The target is a metal-dependent transcriptional regulator from Clostridia.

Target sequence: MKIRKSAEDYLEMILMLREQKGIVRSIDIATALSVTKPSVSFAMKQLRENGYILMDENNFITLTESGQEIAQRIYDRHQTLTRLLIRLGVSPAQAREDACKIEHDISSETFEAIRKHEAQRSPAQDGAPDGPGA

Starting minibinder sequence: SFIREMRRQLDRAETLEELKWIQADYGQDIYKAAQALPPDRRRAAFAAEEEVIAALENSPDNAESIREIKRLFRALLRLLQ

Co-folded model of the target and the binder:
Amino acid sequence: MKIRKSAEDYLEMILMLREQKGIVRSIDIATALSVTKPSVSFAMKQLRENGYILMDENNFITLTESGQEIAQRIYDRHQTLTRLLIRLGVSPAQAREDACKIEHDISSETFEAIRKHEAQRSPAQDGAPDGPGA
Amino acid sequence: SFIREMRRQLDRAETLEELKWIQADYGQDIYKAAQALPPDRRRAAFAAEEEVIAALENSPDNAESIREIKRLFRALLRLLQ
């Protein structure tokens, strides 16, 4: 089933909140994404029915294996775009915000071109004193 | 603005599942647009959104329900313009 853009946003936010807070509830998502509680509750039902999340008896939200894979992919794209924008001179806060806006609107082809461009700039060019070793 | 694109998607939707995803897709845009309204219209916009969500959750997947849900969505969008 083809994943929708909004589902990607929700799944990425769930991943990030879990790493940040350890537990995730609908109210945490509503606050983070600026969405009403009824709208988040509805979206979580859609994600659960499509097999991307589980909700336990305390209404704590966890990612399924498929939800985790999608969330991790989008998160990694977000980080790649953020690093690109920072290297272009954008402030870290603005870069994070803009990366979030960009990641859903560009094609996989465009993202891969960006990723390859960023990889060609080798971490050693950033002046890392100890280098990664591999 | 998201309103023109959302209307186009509503016009093309043929199933309840498509309408459910339209609500999920535009929740952030609806929230931000409603927050920018004067308090009385803001309350009306959020109430209209809740009515849409209730219809999505309680309606069968048939043409009559789809038409009704589309009407509710369009009423919400008029409040946000």
């Amino acid at each position: 089933m083809k994943i929708r853009k909004s589902a990607e946003d929700y799944l990425e936010m769930i991943l990030m909140l879990r790493e940040q807070k350890g537990i995730v509830r609908s109210i945490d998502i509503a606050t983070a994404l600026s969405v009403t509680k009824p709208s988040v509750s509805f979206a979580m039902k859609q994600l659960r029915e499509n097999g991307y999340i589980l909700m336990d008896e305390n209404n704590f939200i966890t990612l399924t294996e498929s939800g985790q894979e999608i969330a991790q992919r989008i998160y990694d794209r977000h980080q790649t775009l953020t690093r690109l924008l920072i290297r272009l001179g954008v402030s870290p806060a603005q870069a994070r915000e803009d990366a979030c806006k960009i990641e859903h609107d560009i094609s996989s082809e465009t993202f891969e071109a960006i990723r390859k461009h960023e990889a060609q700039r080798s971490p050693a060019q950033d002046g890392a004193p100890d280098g990664p070793g591999a | 603005s998201f309103i023109r694109e959302m209307r186009r998607q509503l016009d093309r939707a043929e199933t309840l599942e498509e309408l459910k995803w339209i609500q999920a897709d535009y929740g952030q845009d609806i929230y931000k647009a409603a927050q920018a309204l004067p308090p009385d219209r803001r309350r009306a916009a959020f109430a209209a959104e809740e009515e849409v969500i209730a219809a999505l959750e309680n309606s069968p997947d048939n043409a009559e329900s789809i038409r009704e849900i589309k009407r509710l969505f369009r009423a919400l969008l008029r409040l946000l313009q």

All structures and outcomes described here are computational predictions, and none has been confirmed by experiment.

## Candidate 1: Q28R

The binder mutation Q28R improves predicted binding over the starting design. Q28, on helix 2, lies against target L33 and V35 and hydrogen-bonds to the L33 backbone. Arginine keeps both neighbours but exchanges the hydrogen bond for a salt bridge with target D9, a charge pairing that may explain the gain. This candidate becomes the parent sequence.

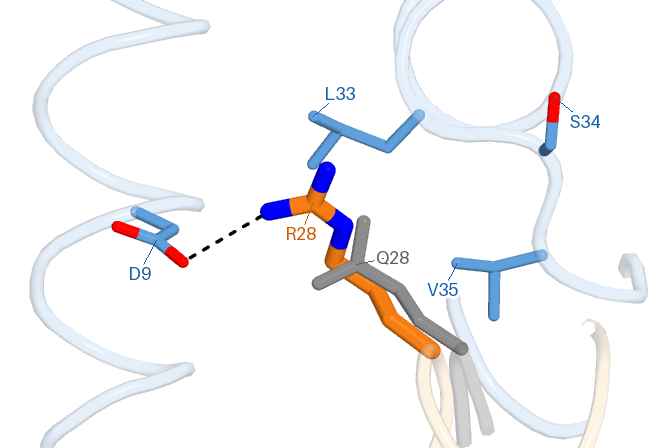
Q28R beside target D9, L33, S34 and V35, with the old side chain in gray, the new in orange and target residues in blue. Only one of the repeated predictions is pictured each time, with dashes for its possible hydrogen bonds; a bond that most other predictions lack is treated as absent in the text.

## Candidate 2: G27W

With G27W, the design ranks far lower than the parent sequence. G27, on helix 2, only grazes target V35 and S39, and the tryptophan variant cannot be placed reliably. The helix probably runs too close to the target here to admit a bulky ring, and glycine is retained.

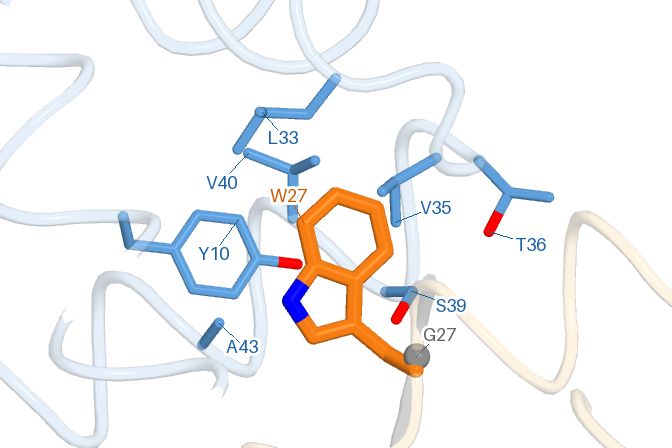
G27W laid onto the parent's pose, with target Y10, L33, V35, T36, S39, V40 and A43.

## Candidate 3: A24V/E57L

Predicted binding is much stronger with A24V/E57L. On helix 2, A24 meets only target A43, whereas valine also reaches Y10, F42 and Q46. On helix 3, leucine replaces a charged side chain against the ring of target F42. Binder E17 also gains a hydrogen bond to target Q46. Better nonpolar coverage around F42 is a plausible cause, although neither mutation is tested alone. Both join Q28R in the parent sequence.

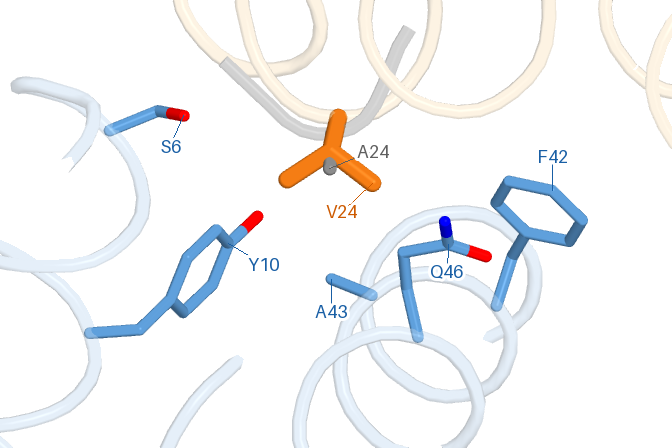
A24V among target S6, Y10, F42, A43 and Q46.

## Candidate 4: I22V

I22V leaves predicted binding essentially unchanged. The helix 2 isoleucine merely brushes target R4, and the shorter valine has no persistent target contact, so little seems to depend on the missing methyl group. The mutation is not carried forward.

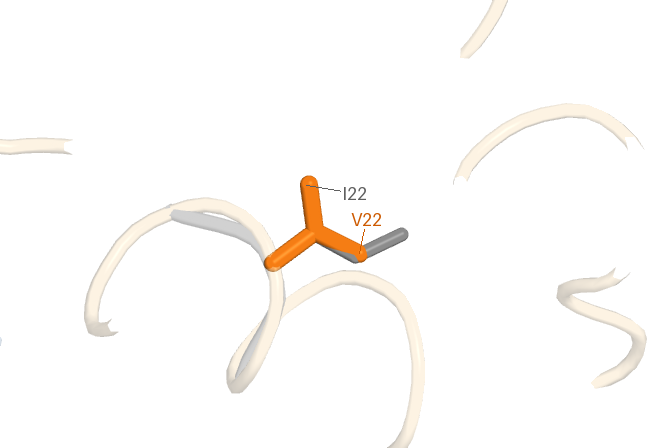
I22V, with no target residue near enough to be drawn.

## Candidate 5: D25L/I53Q

The pair D25L/I53Q ranks far lower and is discarded. In the parent sequence, D25 on helix 2 forms a salt bridge with target R4 and a hydrogen bond with S6, while I53 on helix 3 rests against target P38 and F42. The variant has no dependable binding pose. Removing a paired charge and making a hydrophobic contact polar could each contribute.

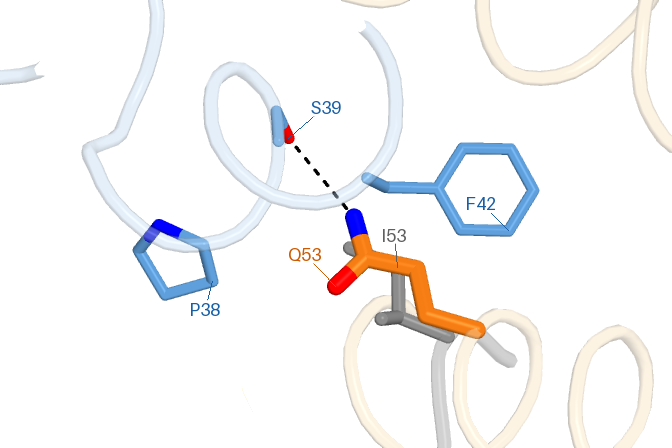
I53Q near target P38, S39 and F42.

## Candidate 6: V24T/F46L

V24T/F46L ranks level with the parent sequence, which is kept. Threonine resembles valine in shape but is more polar, and of valine's target partners it retains only A43. On binder helix 3, leucine barely reaches target T36, against which F46 had rested. The thinner contacts do not explain why the ranking holds.

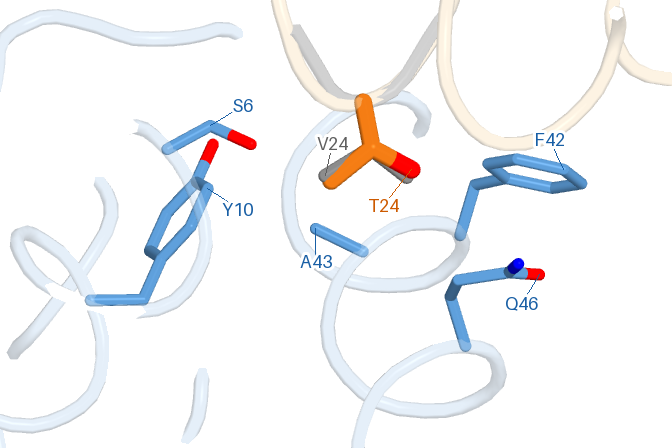
V24T with target S6, Y10, F42, A43 and Q46.

## Candidate 7: K20L

K20L greatly reduces predicted binding and is not adopted. K20, on helix 2, lies along target F42 and Q46. Leucine keeps only F42, and the hydrogen bond from binder E17 to Q46 also disappears. Lysine's long chain and charged tip may suit this boundary between aromatic and polar surface better than a branched hydrocarbon does.

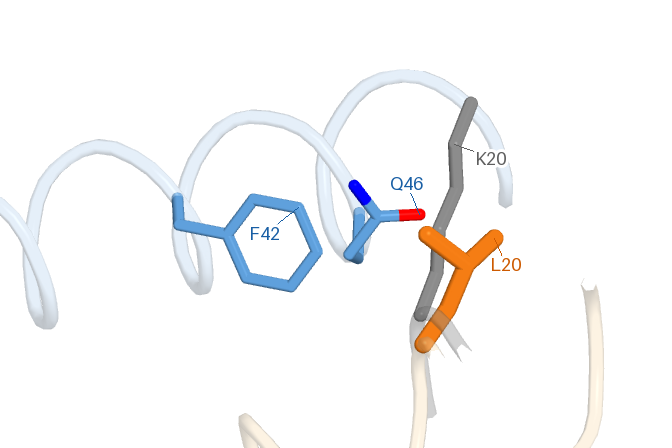
K20L next to target F42 and Q46.

## Candidate 8: E14T/V24I

E14T/V24I makes no appreciable difference to predicted binding. Binder position 14 lies in a loop and has no lasting target contact with either side chain. Isoleucine at 24 keeps valine's target partners, Y10, F42, A43 and Q46. A new hydrogen bond from binder E49 to target T36 may offset losses elsewhere: binder E17 and K20 lose their interactions with Q46, and D25 its packing against target S6. The parent sequence stands.

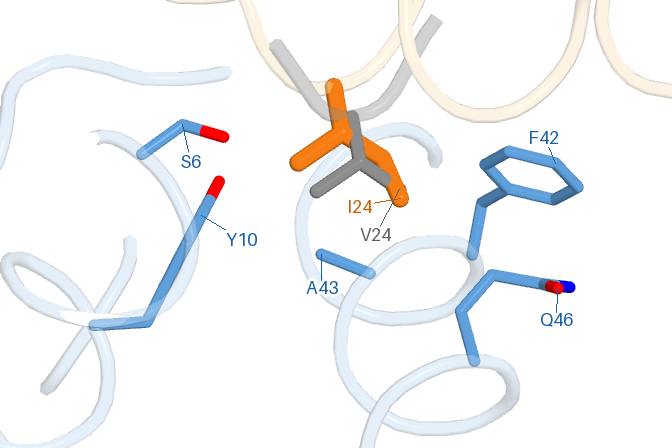
V24I amid target S6, Y10, F42, A43 and Q46.

## Candidate 9: V24K/L56M

Predicted binding is far weaker for V24K/L56M, and both mutations are dropped. Binder V24 sits among target Y10, F42, A43 and Q46, and L56 on helix 3 also touches F42. No reliable pose emerges for the variant. Placing a long, charged lysine in valine's largely nonpolar site is a likely cost, but a contribution from methionine cannot be excluded.

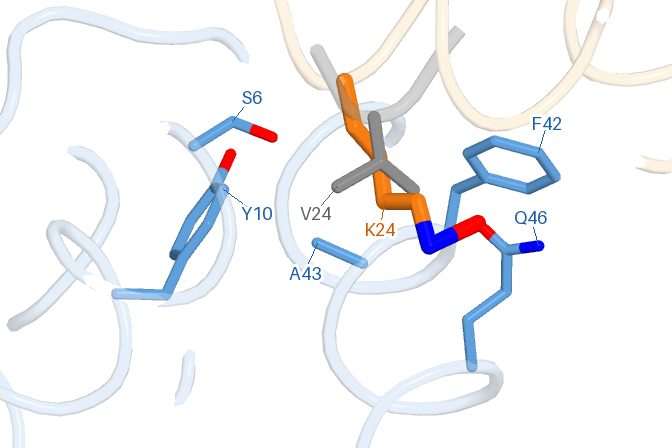
V24K with target S6, Y10, F42, A43 and Q46.

## Candidate 10: D25Q/E50I

D25Q/E50I falls far below the parent sequence and is set aside. The binder's pose shifts, and neither new residue holds a steady contact. Lost are the bonds from D25 to target R4 and S6, and the contact of helix 3 residue E50 with target P38. Neutral glutamine cannot form a salt bridge, so this result, like candidate 5, suggests an anchoring role for D25, although each includes a second mutation.

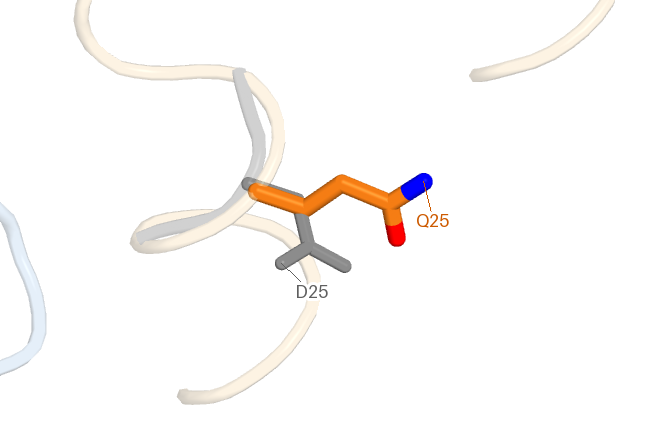
D25Q, with the old binder laid onto the new pose and no target residue close enough to draw.

## Candidate 11: E17D/Y31L

With E17D/Y31L, predicted binding is reduced, and neither helix 2 mutation is kept. Aspartate, one methylene shorter than glutamate, only skims target Q46 and no longer hydrogen-bonds to it. Leucine at 31 meets the same target loop residues as tyrosine, S34, V35 and T36. Either the shorter reach or the loss of the broad ring could be responsible.

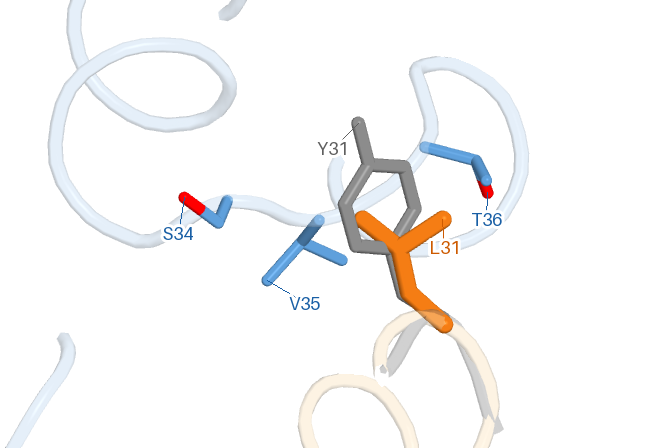
Y31L beside target S34, V35 and T36.

## Candidate 12: W21Y/Q23L

The helix 2 mutations W21Y/Q23L sharply weaken predicted binding and are rejected. W21 spans target R4, A7 and Q46, whereas tyrosine instead touches target M1 and hydrogen-bonds to N50. Binder position 23 stays against target F42. Elsewhere, binder E17 loses its bond to Q46, D25 rearranges against target R4 and S6, and binder E49 gains a bond to target T36. Loss of the large indole surface is a plausible cause, though it is not isolated from Q23L.

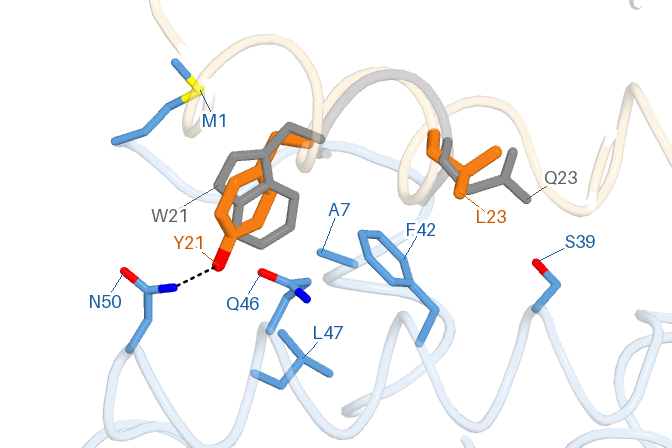
W21Y/Q23L with target M1, A7, S39, F42, Q46, L47 and N50.

## Candidate 13: D11E/V24I

Predicted binding is about the same with D11E/V24I, so the parent sequence remains. Position 11, on binder helix 1, makes no consistent target contact as either acid, and isoleucine at 24 again preserves valine's neighbours. Binder E49 gains a hydrogen bond to target T36, perhaps balancing the loss of the E17 bond to target Q46 and of D25 packing against target S6.

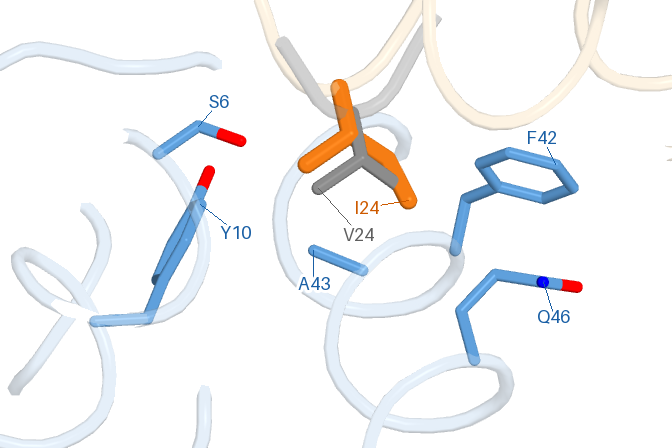
V24I surrounded by target S6, Y10, F42, A43 and Q46.

## Candidate 14: I53Y

I53Y ranks lower and is not retained. Tyrosine preserves the helix 3 contacts with target P38 and F42 and adds a hydrogen bond to the S39 backbone. However, binder Y31, F46 and E50 lose contact with target V35, T36 and P38, respectively. The larger ring may prop this side of the interface apart, costing more than the new bond supplies.

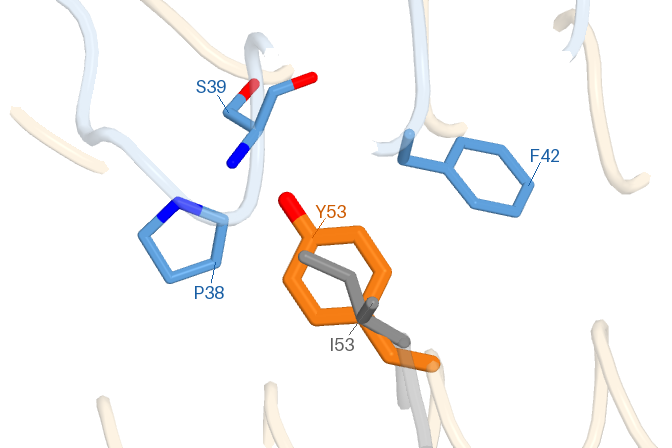
I53Y alongside target P38, S39 and F42.

## Candidate 15: V24I

On its own, V24I leaves the ranking effectively unchanged. Isoleucine contacts target Y10, F42, A43 and Q46, as valine does, and the binder again trades the E17 hydrogen bond to target Q46 for one from E49 to target T36. The site appears to accept an extra methyl group without benefiting from it, and valine stays.

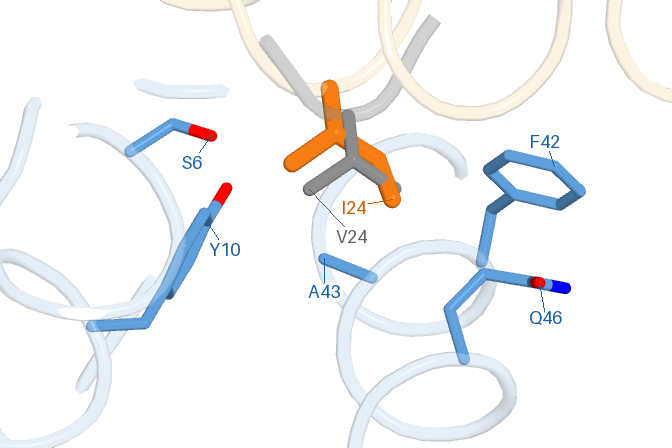
V24I with target S6, Y10, F42, A43 and Q46.

## Candidate 16: Y31M

Y31M ranks on a par with the parent sequence and is not taken up. Methionine covers target S34, V35 and T36, as tyrosine does, while binder E49 gains a hydrogen bond to T36 and D25 stops packing against target S6. An aromatic ring thus seems dispensable here, possibly because a flexible chain can follow the loop equally well.

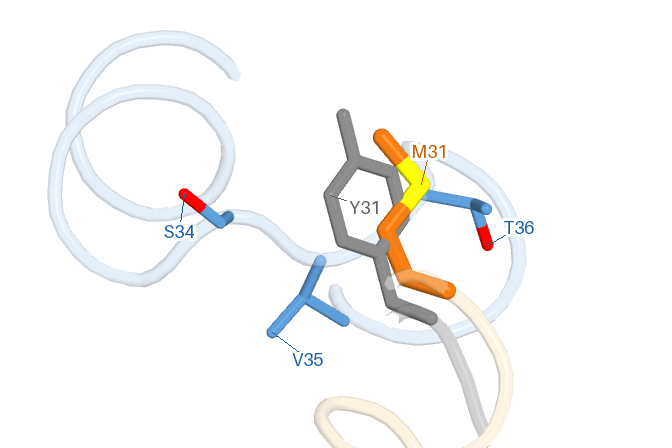
Y31M against target S34, V35 and T36.

## What the predictions favor

The best design overall is candidate 3, which carries A24V/Q28R/E57L, ranks far above the starting design and has a confidently predicted interface.

Final sequence: SFIREMRRQLDRAETLEELKWIQVDYGRDIYKAAQALPPDRRRAAFAAEEEVIAALLNSPDNAESIREIKRLFRALLRLLQ

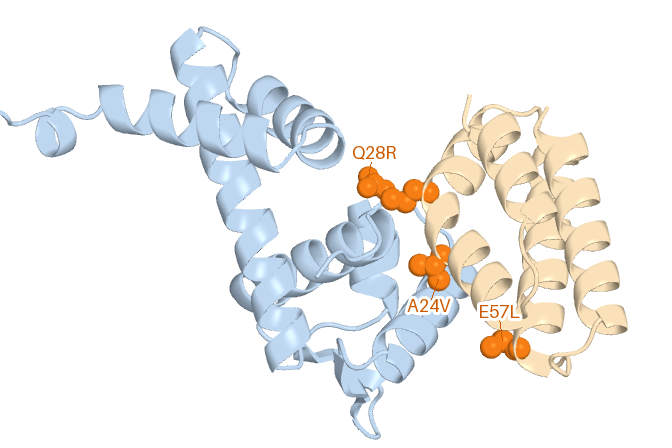
The whole final complex, with the target in pale blue, the binder in pale orange and side chains that differ from the start as orange spheres.

The predictions favor a binder that surrounds target F42 from two helices, using K20, Q23 and V24 on helix 2 and I53, L56 and L57 on helix 3. The large gain comes from introducing aliphatic side chains at 24 and 57 together. Position 24 suits a β-branched residue: valine and isoleucine rank alike, and threonine is tolerated alongside F46L.

Around this core, the favored binder keeps lysine at 20 beside target Q46, tryptophan at 21 across target R4, A7 and Q46, and aspartate at 25 paired with target R4 and S6. Arginine is preferred to glutamine at 28, although its salt bridge to target D9 gives way to an L33 backbone hydrogen bond in the final model. At 31, either tyrosine or methionine can cover the target loop from S34 to T36.

Single mutations argue against bulky rings at binder positions 27 and 53 and against leucine at 20. With less certainty, because the evidence comes from paired mutations, the predictions also disfavor lysine at 24, a neutral residue at 25 and a smaller ring at 21.